# A helical minibinder on the surface of VapC45

The surface this binder covers is formed mainly by two helical stretches of a bacterial VapC45 PIN like domain-containing protein. Aromatic and aliphatic side chains lie exposed there among lysines and an arginine, with loops at the margins.

Target sequence: MRFFFDNNLAPKLARSLHVLVEPEHEVIHLKEKFPGNTPDEVWMTGLAGELDWVIISGDVRIGKNPHEIEAWRAAGHTVFFLKPGWTNYDFWTQAYKFVKCFPEIISTAAKARSGDFFVVAGCGKIS

Starting binder, 66 residues: SEDDMTEEEMEKEISEVLDNLLEILEKKFGKNSKIYEVLKSARKTLSAKEALKTLFDYIIKENGLN

The predicted pose of the binder on its target:
Amino acid sequence: MRFFFDNNLAPKLARSLHVLVEPEHEVIHLKEKFPGNTPDEVWMTGLAGELDWVIISGDVRIGKNPHEIEAWRAAGHTVFFLKPGWTNYDFWTQAYKFVKCFPEIISTAAKARSGDFFVVAGCGKIS
Amino acid sequence: SEDDMTEEEMEKEISEVLDNLLEILEKKFGKNSKIYEVLKSARKTLSAKEALKTLFDYIIKENGLN
């Protein structure tokens, strides 16, 4: 599966996870895929033109535009929304908490249907 | 709630994460790999948090992600 991390997760975390999960999975950070300073509407629209991403994002706007959500559903995308508070962790706290819950994210994404939307709490619980 | 974790509780959680990472590293790279030995050695001498940092710094350095 292909995982897309937005700016709510650090690039170093995404790159480290990619090394640990390749070739079965890949992890791509927003800063690797899009130019610096890319507006959120631009990368969200850009992903709608691609197939089968598992999107990991803490951006509160992800659930607010029904046309973008329908485009992502049609593209086969799955969304894991990081609850507010994930961006307040220091890097090492964010890193270990995400590593702890990533196996369950992978397992959940493998069973997910296109357009499924999950919420990841700070404790790692997925709903 | 998880927001009121003590330093001891955090070290325990990170240590559990490191146990899982050691299993992954052994399976993926082998017991004789540098990446496995880096984490195994760091766990003997450092706190769980510092051992996790050591692993990530190693991965980033070895993969040209500086």
């Amino acid at each position: 599966m292909r995982f897309f991390f937005d700016n709510n997760l650090a690039p170093k975390l995404a790159r480290s996870l990619h090394v640990l999960v390749e070739p079965e999975h890949e992890v791509i950070h927003l800063k690797e895929k899009f130019p610096g300073n890319t507006p959120d509407e631009v990368w969200m629209t850009g992903l709608a033109g691609e197939l089968d991403w598992v999107i990991i994002s803490g951006d509160v706007r992800i659930g607010k535009n029904p046309h973008e959500i329908e485009a992502w559903r049609a593209a086969g995308h799955t969304v894991f929304f990081l609850k507010p508070g994930w961006t307040n962790y220091d890097f090492w706290t964010q890193a270990y908490k995400f590593v702890k819950c990533f196996p369950e994210i992978i397992s959940t994404a493998a069973k997910a249907r296109s357009g499924d939307f999950f919420v990841v709490a700070g404790c790692g619980k997925i709903s | 709630s998880e927001d009121d974790m003590t330093e001891e509780e955090m070290e325990k959680e990170i240590s559990e994460v490191l146990d899982n990472l050691l299993e992954i590293l052994e399976k993926k790279f082998g017991k004789n790999s540098k990446i496995y030995e880096v984490l195994k050695s760091a766990r003997k001498t450092l706190s769980a948090k510092e051992a996790l940092k050591t692993l990530f710094d190693y991965i980033i350095k070895e993969n040209g992600l500086n």

The binder's first helix lies against target Tyr96, Val99 and Lys100. Its third helix reaches from target Trp92 across to the stretch between Lys12 and Leu20. Each step makes one or more swaps in the current lead, the best binder so far. All structures and binding effects here are computed and would need confirming by experiment.

## 1. Leu21 to Ile

Should Leu21 become Ile, predicted recognition of the target stays about the same. Both isomers rest against target Val99 from the first helix. Ile21 also reaches target Leu20, which binder Ile59 releases, so the packing seems merely redistributed. The starting design remains the current lead.

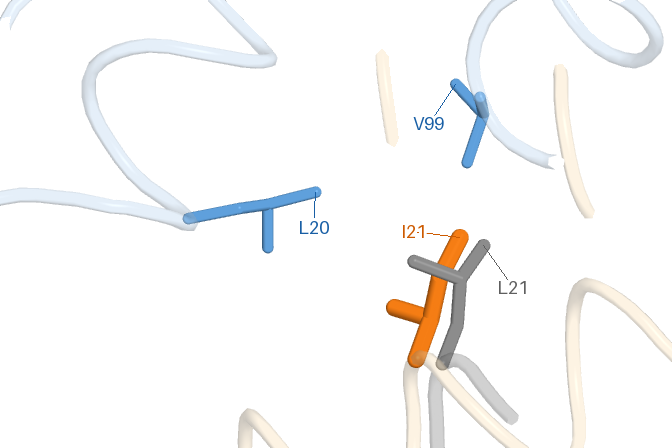
Leu21 to Ile near target Leu20 and Val99, with the old side chain gray, the new one orange and target residues blue. Throughout, dashed lines are the polar contacts of just the one model drawn; the text counts only contacts that most of the models share.

## 2. Leu21 to Ser, Phe56 to Asn, Ile60 to Thr

With these three swaps introduced, predicted affinity falls sharply, and they are dropped. In the current lead, Leu21 covers target Val99, Phe56 meets target Leu13, Ser16 and Trp92, and Ile60 touches target Lys12. The variant cannot be placed reliably. Smaller, polar side chains probably remove too much nonpolar surface, though their separate effects are unknown.

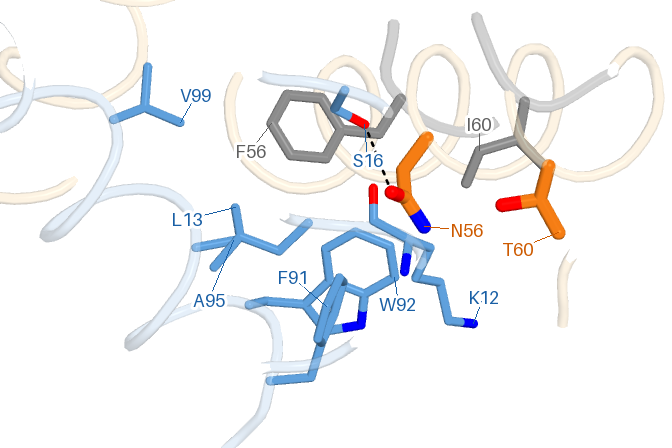
Phe56 to Asn and Ile60 to Thr, with target Lys12, Leu13, Ser16 and Trp92.

## 3. Met5 to Phe, Phe56 to Ala

The affinity estimate for this pair is a steep decline from the current lead. Met5, in a loop, only grazes target Tyr96 and Lys97, whereas alanine at 56 removes a well-packed ring from the third helix. That loss is the likelier cause, but no dependable model of the complex emerges. Neither swap is kept.

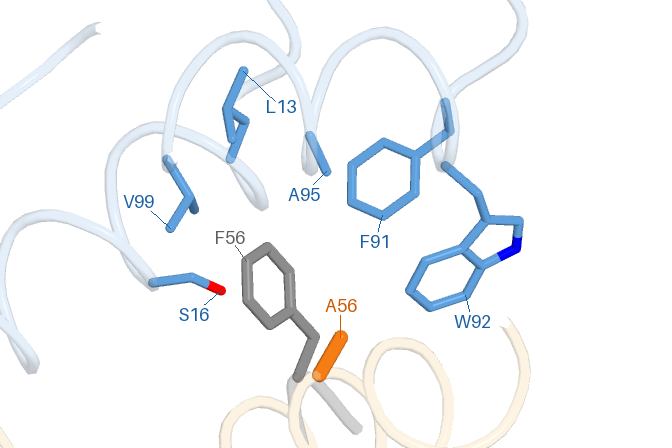
Phe56 to Ala among target Leu13, Ser16, Phe91, Trp92, Ala95 and Val99.

## 4. Glu2 to Asp, Arg43 to Met

Following these swaps, the modelled complex is about as stable as before. Asp2 keeps the loop's contact with target Cys123, adds a hydrogen bond to its backbone and touches target Gly122. Position 43, in the second helix, makes no lasting contact in either form. The pair is set aside.

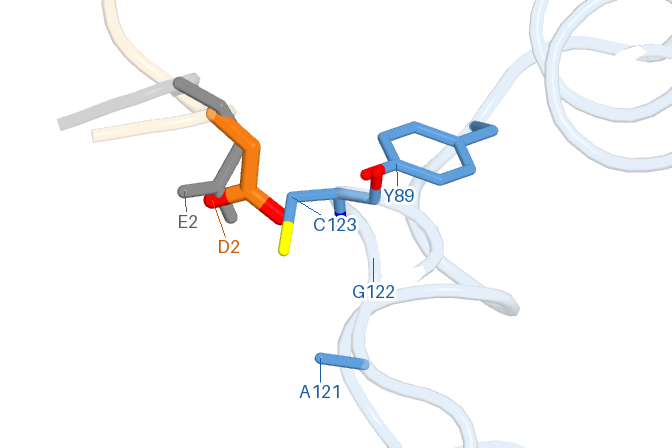
Glu2 to Asp near target Tyr89, Ala121, Gly122 and Cys123.

## 5. Leu21 to Phe

Put simply, the Leu21 to Phe variant is predicted to bind worse. The ring touches target Leu20 and Val99, as isoleucine does, but other contacts shift: binder Glu13 loses its hydrogen bond to target Tyr96, and binder Val17 leaves target Lys100. The extra bulk may displace the first helix. Leucine stays.

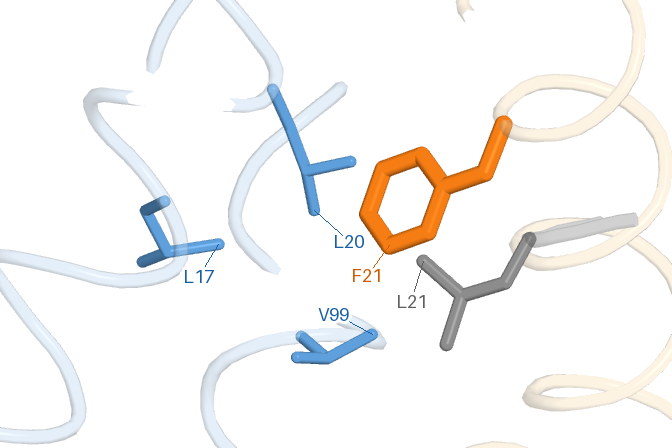
Leu21 to Phe beside target Leu17, Leu20 and Val99.

## 6. Glu2 to Trp, Phe56 to Trp, Ile59 to Met

When these three swaps are introduced, the predicted complex is far weaker, and they are discarded. The original residues all touch the target, with Ile59 lying across target Ser16, Val19 and Leu20. The larger indole at 56 may not fit, but the variant's placement is too uncertain to show which swap does the harm.

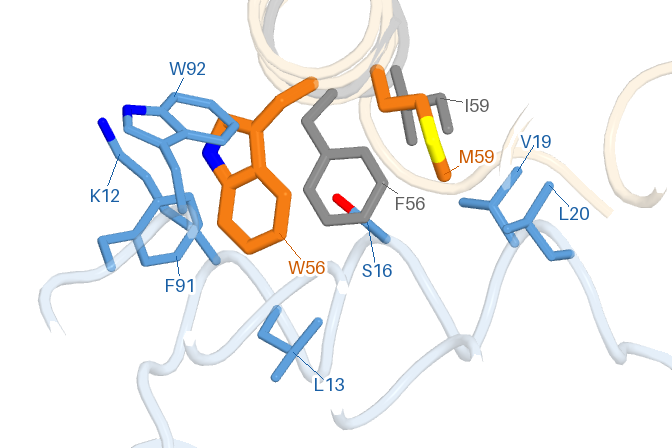
Phe56 to Trp and Ile59 to Met, overlaid on the earlier design's pose, with target Ser16, Val19, Leu20 and Trp92.

## 7. Leu25 to Met, Lys53 to Leu

Should both swaps be made, recognition is expected to deteriorate greatly. Met25, in the first helix, settles against target Leu20, which Leu25 only brushes. Leu53, in the third, keeps target Trp92 and adds Phe91. However, binder Glu13 loses its hydrogen bond to target Tyr96, and binder Phe56 parts from target Trp92. The new nonpolar contacts may come at the expense of overall fit. Neither swap is retained.

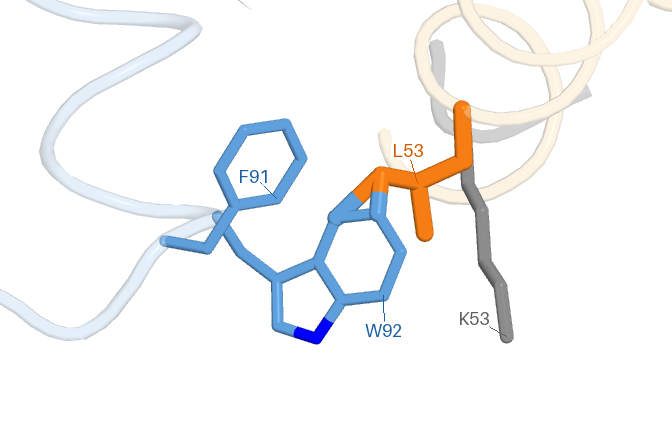
Lys53 to Leu beside target Phe91 and Trp92.

## 8. Leu52 to Ile

With Leu52 changed to Ile, predicted affinity rises. This third-helix residue touches target Tyr96 either way. Nearby, binder Phe56 trades target Leu13 for Leu20, binder Ile60 gains target Phe91, and binder Lys49 leaves target Trp92. Branching closer to the backbone may seat the helix more favorably. This variant becomes the current lead.

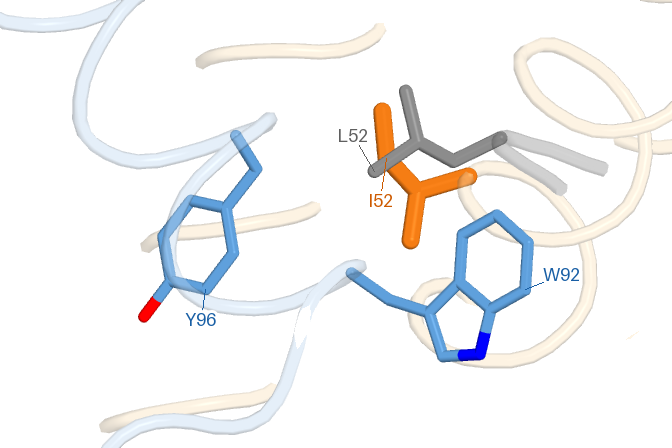
Leu52 to Ile beside target Trp92 and Tyr96.

## 9. Glu13 to Thr

For Glu13 to Thr, the computed affinity marks a decline from the current lead. From the first helix, glutamate hydrogen-bonds to target Tyr96 and forms salt bridges with target Lys97 and Lys100. Short, neutral threonine keeps only a packing contact with Lys100. The lost polar interactions probably explain the decline, and the swap is dropped.

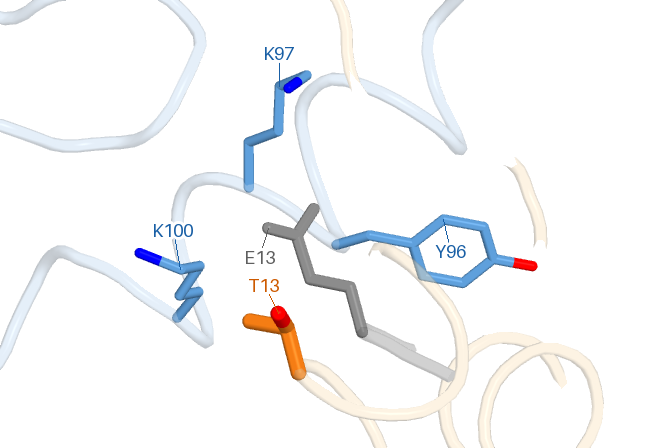
Glu13 to Thr facing target Tyr96, Lys97 and Lys100.

## 10. Glu2 to Asp, Glu13 to Asp, Asn66 to Gln

After these three swaps, the complex holds about as well as before in the prediction. Asp13 retains the hydrogen bond to target Tyr96 and the salt bridge to target Lys100, suggesting that the lost bridge to Lys97 is dispensable. Asp2 still meets target Cys123, and position 66 still only skims target Lys12. The current lead stands.

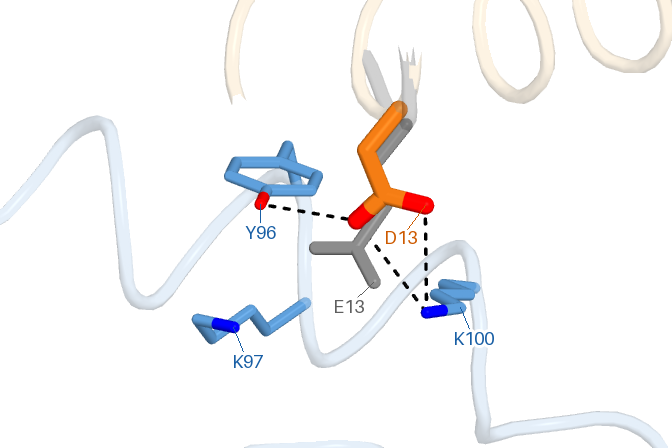
Glu13 to Asp facing target Tyr96, Lys97 and Lys100.

## 11. Met10 to Glu, Phe56 to Met

In short, this double variant is predicted to bind far worse. Phe56 touches target Ser16, Leu20, Trp92, Ala95 and Val99, bridging both helical stretches, whereas methionine reaches only target Phe91 and Ala95. Glu10, in the first helix, still meets target Tyr96 but brings a charge beside the ring. Either swap could contribute, and both are abandoned.

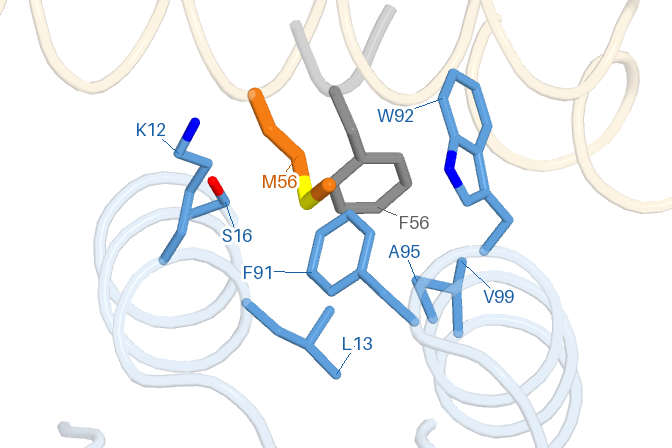
Phe56 to Met among target Ser16, Phe91, Trp92, Ala95 and Val99.

## 12. Glu13 to Asp, Leu65 to Ile

When this pair is introduced, the modelled complex is tighter. Asp13 behaves as in step 10, while Ile65, in the closing loop, keeps target Arg15 and adds Lys12. Binder Asp3 gains a hydrogen bond to the backbone of target Gly122, and binder Asn63 meets target Val19. Step 10 hints that Ile65 matters more, but neither swap is tested alone. Both enter the current lead.

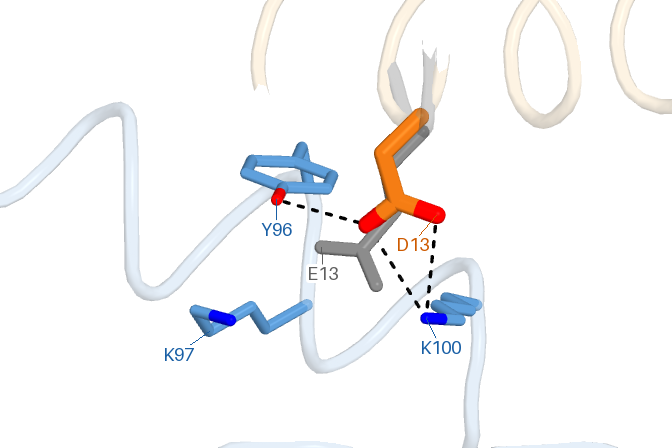
Glu13 to Asp with target Tyr96, Lys97 and Lys100.

## 13. Asp3 to Asn

Should Asp3 become Asn, recognition is expected to continue essentially unaltered. Aspartate hydrogen-bonds to the backbone of target Gly122 and Cys123, while asparagine holds no persistent contact. Such loop bonds may be worth little because water competes for them. Aspartate stays.

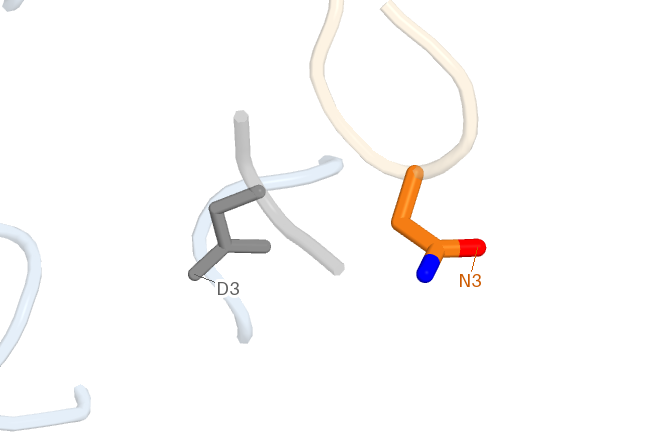
Asp3 to Asn, with the old binder overlaid on the new pose and no target residue near enough to draw.

## 14. Leu46 to Lys

With Leu46 changed to Lys, predicted affinity holds steady. Neither side chain engages the target from this loop. Target Trp92 exchanges binder Phe56 for binder Ile52 as a partner, apparently at no net cost. The swap is not kept.

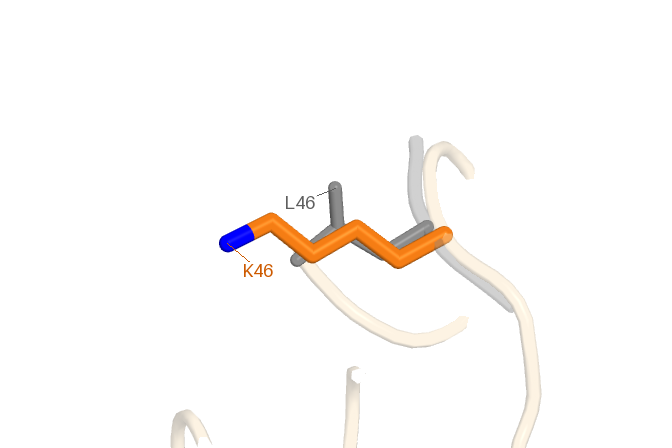
Leu46 to Lys, with no target residue near enough to draw.

## 15. Lys28 to Tyr, Lys49 to Arg

The affinity estimate for these swaps shows no real departure from the current lead. Lys28, in the first helix, touches target Leu20 and hydrogen-bonds to the backbone of target Glu22, whereas tyrosine merely grazes target Glu24. Position 49 loses a faint contact with target Asp90. These peripheral interactions appear to count for little, and both lysines remain.

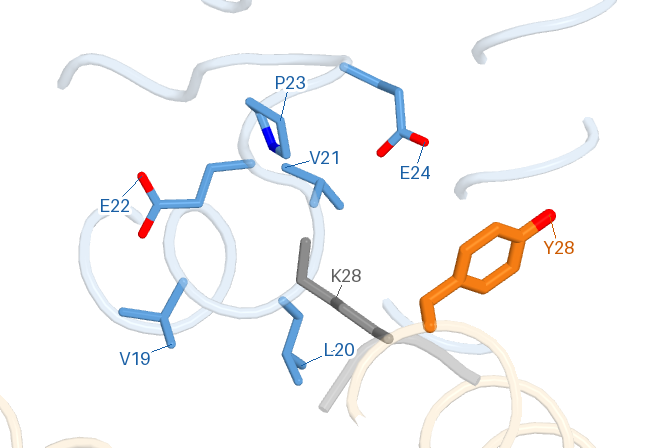
Lys28 to Tyr near target Val19 through Glu24.

## 16. Ile52 to Asn, Tyr58 to Ala, Ile60 to Met

Owing to these three swaps in the third helix, the predicted complex strengthens. Asn52 gives up packing against target Tyr96 and hydrogen-bonds to the backbone of target Trp92. Met60 keeps target Phe91 and also reaches Lys12, while position 58 has no stable contact before or after.

Binder Asp57 gains a hydrogen bond to target Trp92, and binder Phe56 loses target Trp92 and Val99. The new bonds and methionine's reach may outweigh the lost packing, though no single swap can be credited. All three join the current lead.

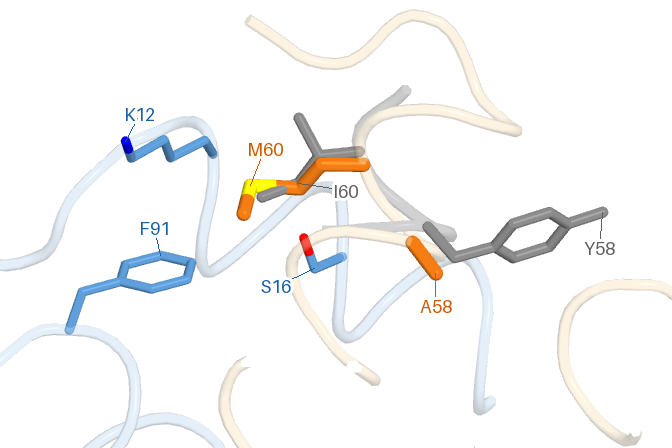
Ile60 to Met and Tyr58 to Ala, with target Lys12, Ser16 and Phe91.

## 17. Val17 to Thr

As for the Val17 to Thr variant, it is predicted to bind about the same. Threonine has nearly valine's shape and keeps the first helix's contacts with target Tyr96, Val99 and Lys100, so a hydroxyl seems tolerable here. Valine stays.

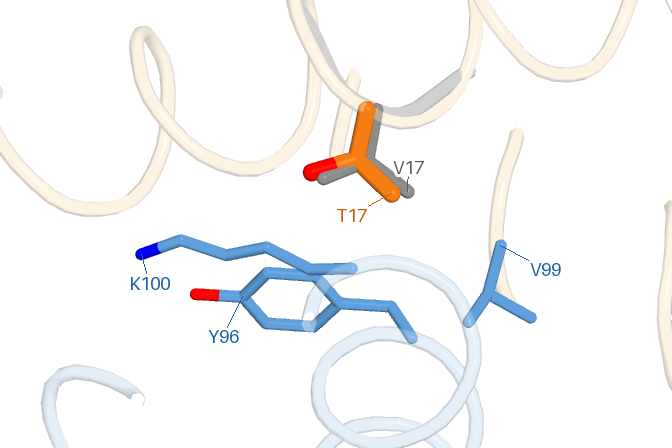
Val17 to Thr against target Tyr96, Val99 and Lys100.

## What the target wants from a binder

The best design comes from step 16 and is predicted to bind far better than the start. It carries Glu13 to Asp, Leu52 to Asn, Tyr58 to Ala, Ile60 to Met and Leu65 to Ile.

Final sequence: SEDDMTEEEMEKDISEVLDNLLEILEKKFGKNSKIYEVLKSARKTLSAKEANKTLFDAIMKENGIN

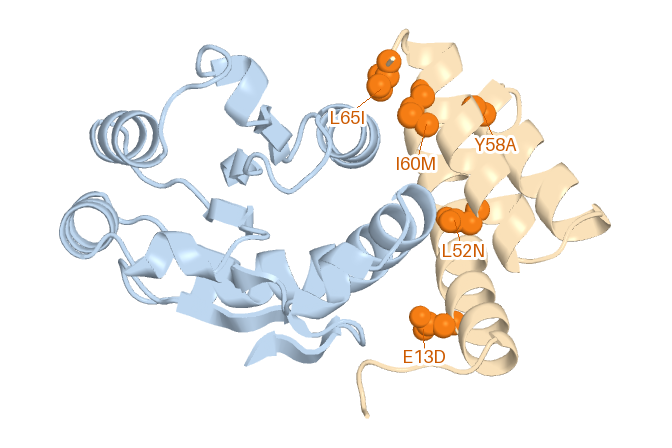
The whole final complex, with the target pale blue, the binder pale orange and side chains that differ from the start as orange spheres.

On the binder's first helix, the predictions favor a carboxylate at 13 for target Tyr96 and Lys100, a small branched residue at 17, and leucine or isoleucine at 21 against target Val99. On the third, they favor keeping Phe56 between the target's helical stretches, with Ile59 alongside. Every variant lacking Phe56 fares far worse, although each also carries other swaps.

Position 52 accepts isoleucine against target Tyr96 or asparagine bonded to the backbone of target Trp92, the latter favored in company with Ala58 and Met60. Nonpolar side chains at 60 and 65 cover target Phe91, Lys12 and Arg15.

The predictions argue against replacing Phe56, putting phenylalanine at 21 or threonine at 13, and combining Met25 with Leu53. Added contacts alone are a poor guide to predicted binding, since some bring no benefit and others accompany a loss elsewhere.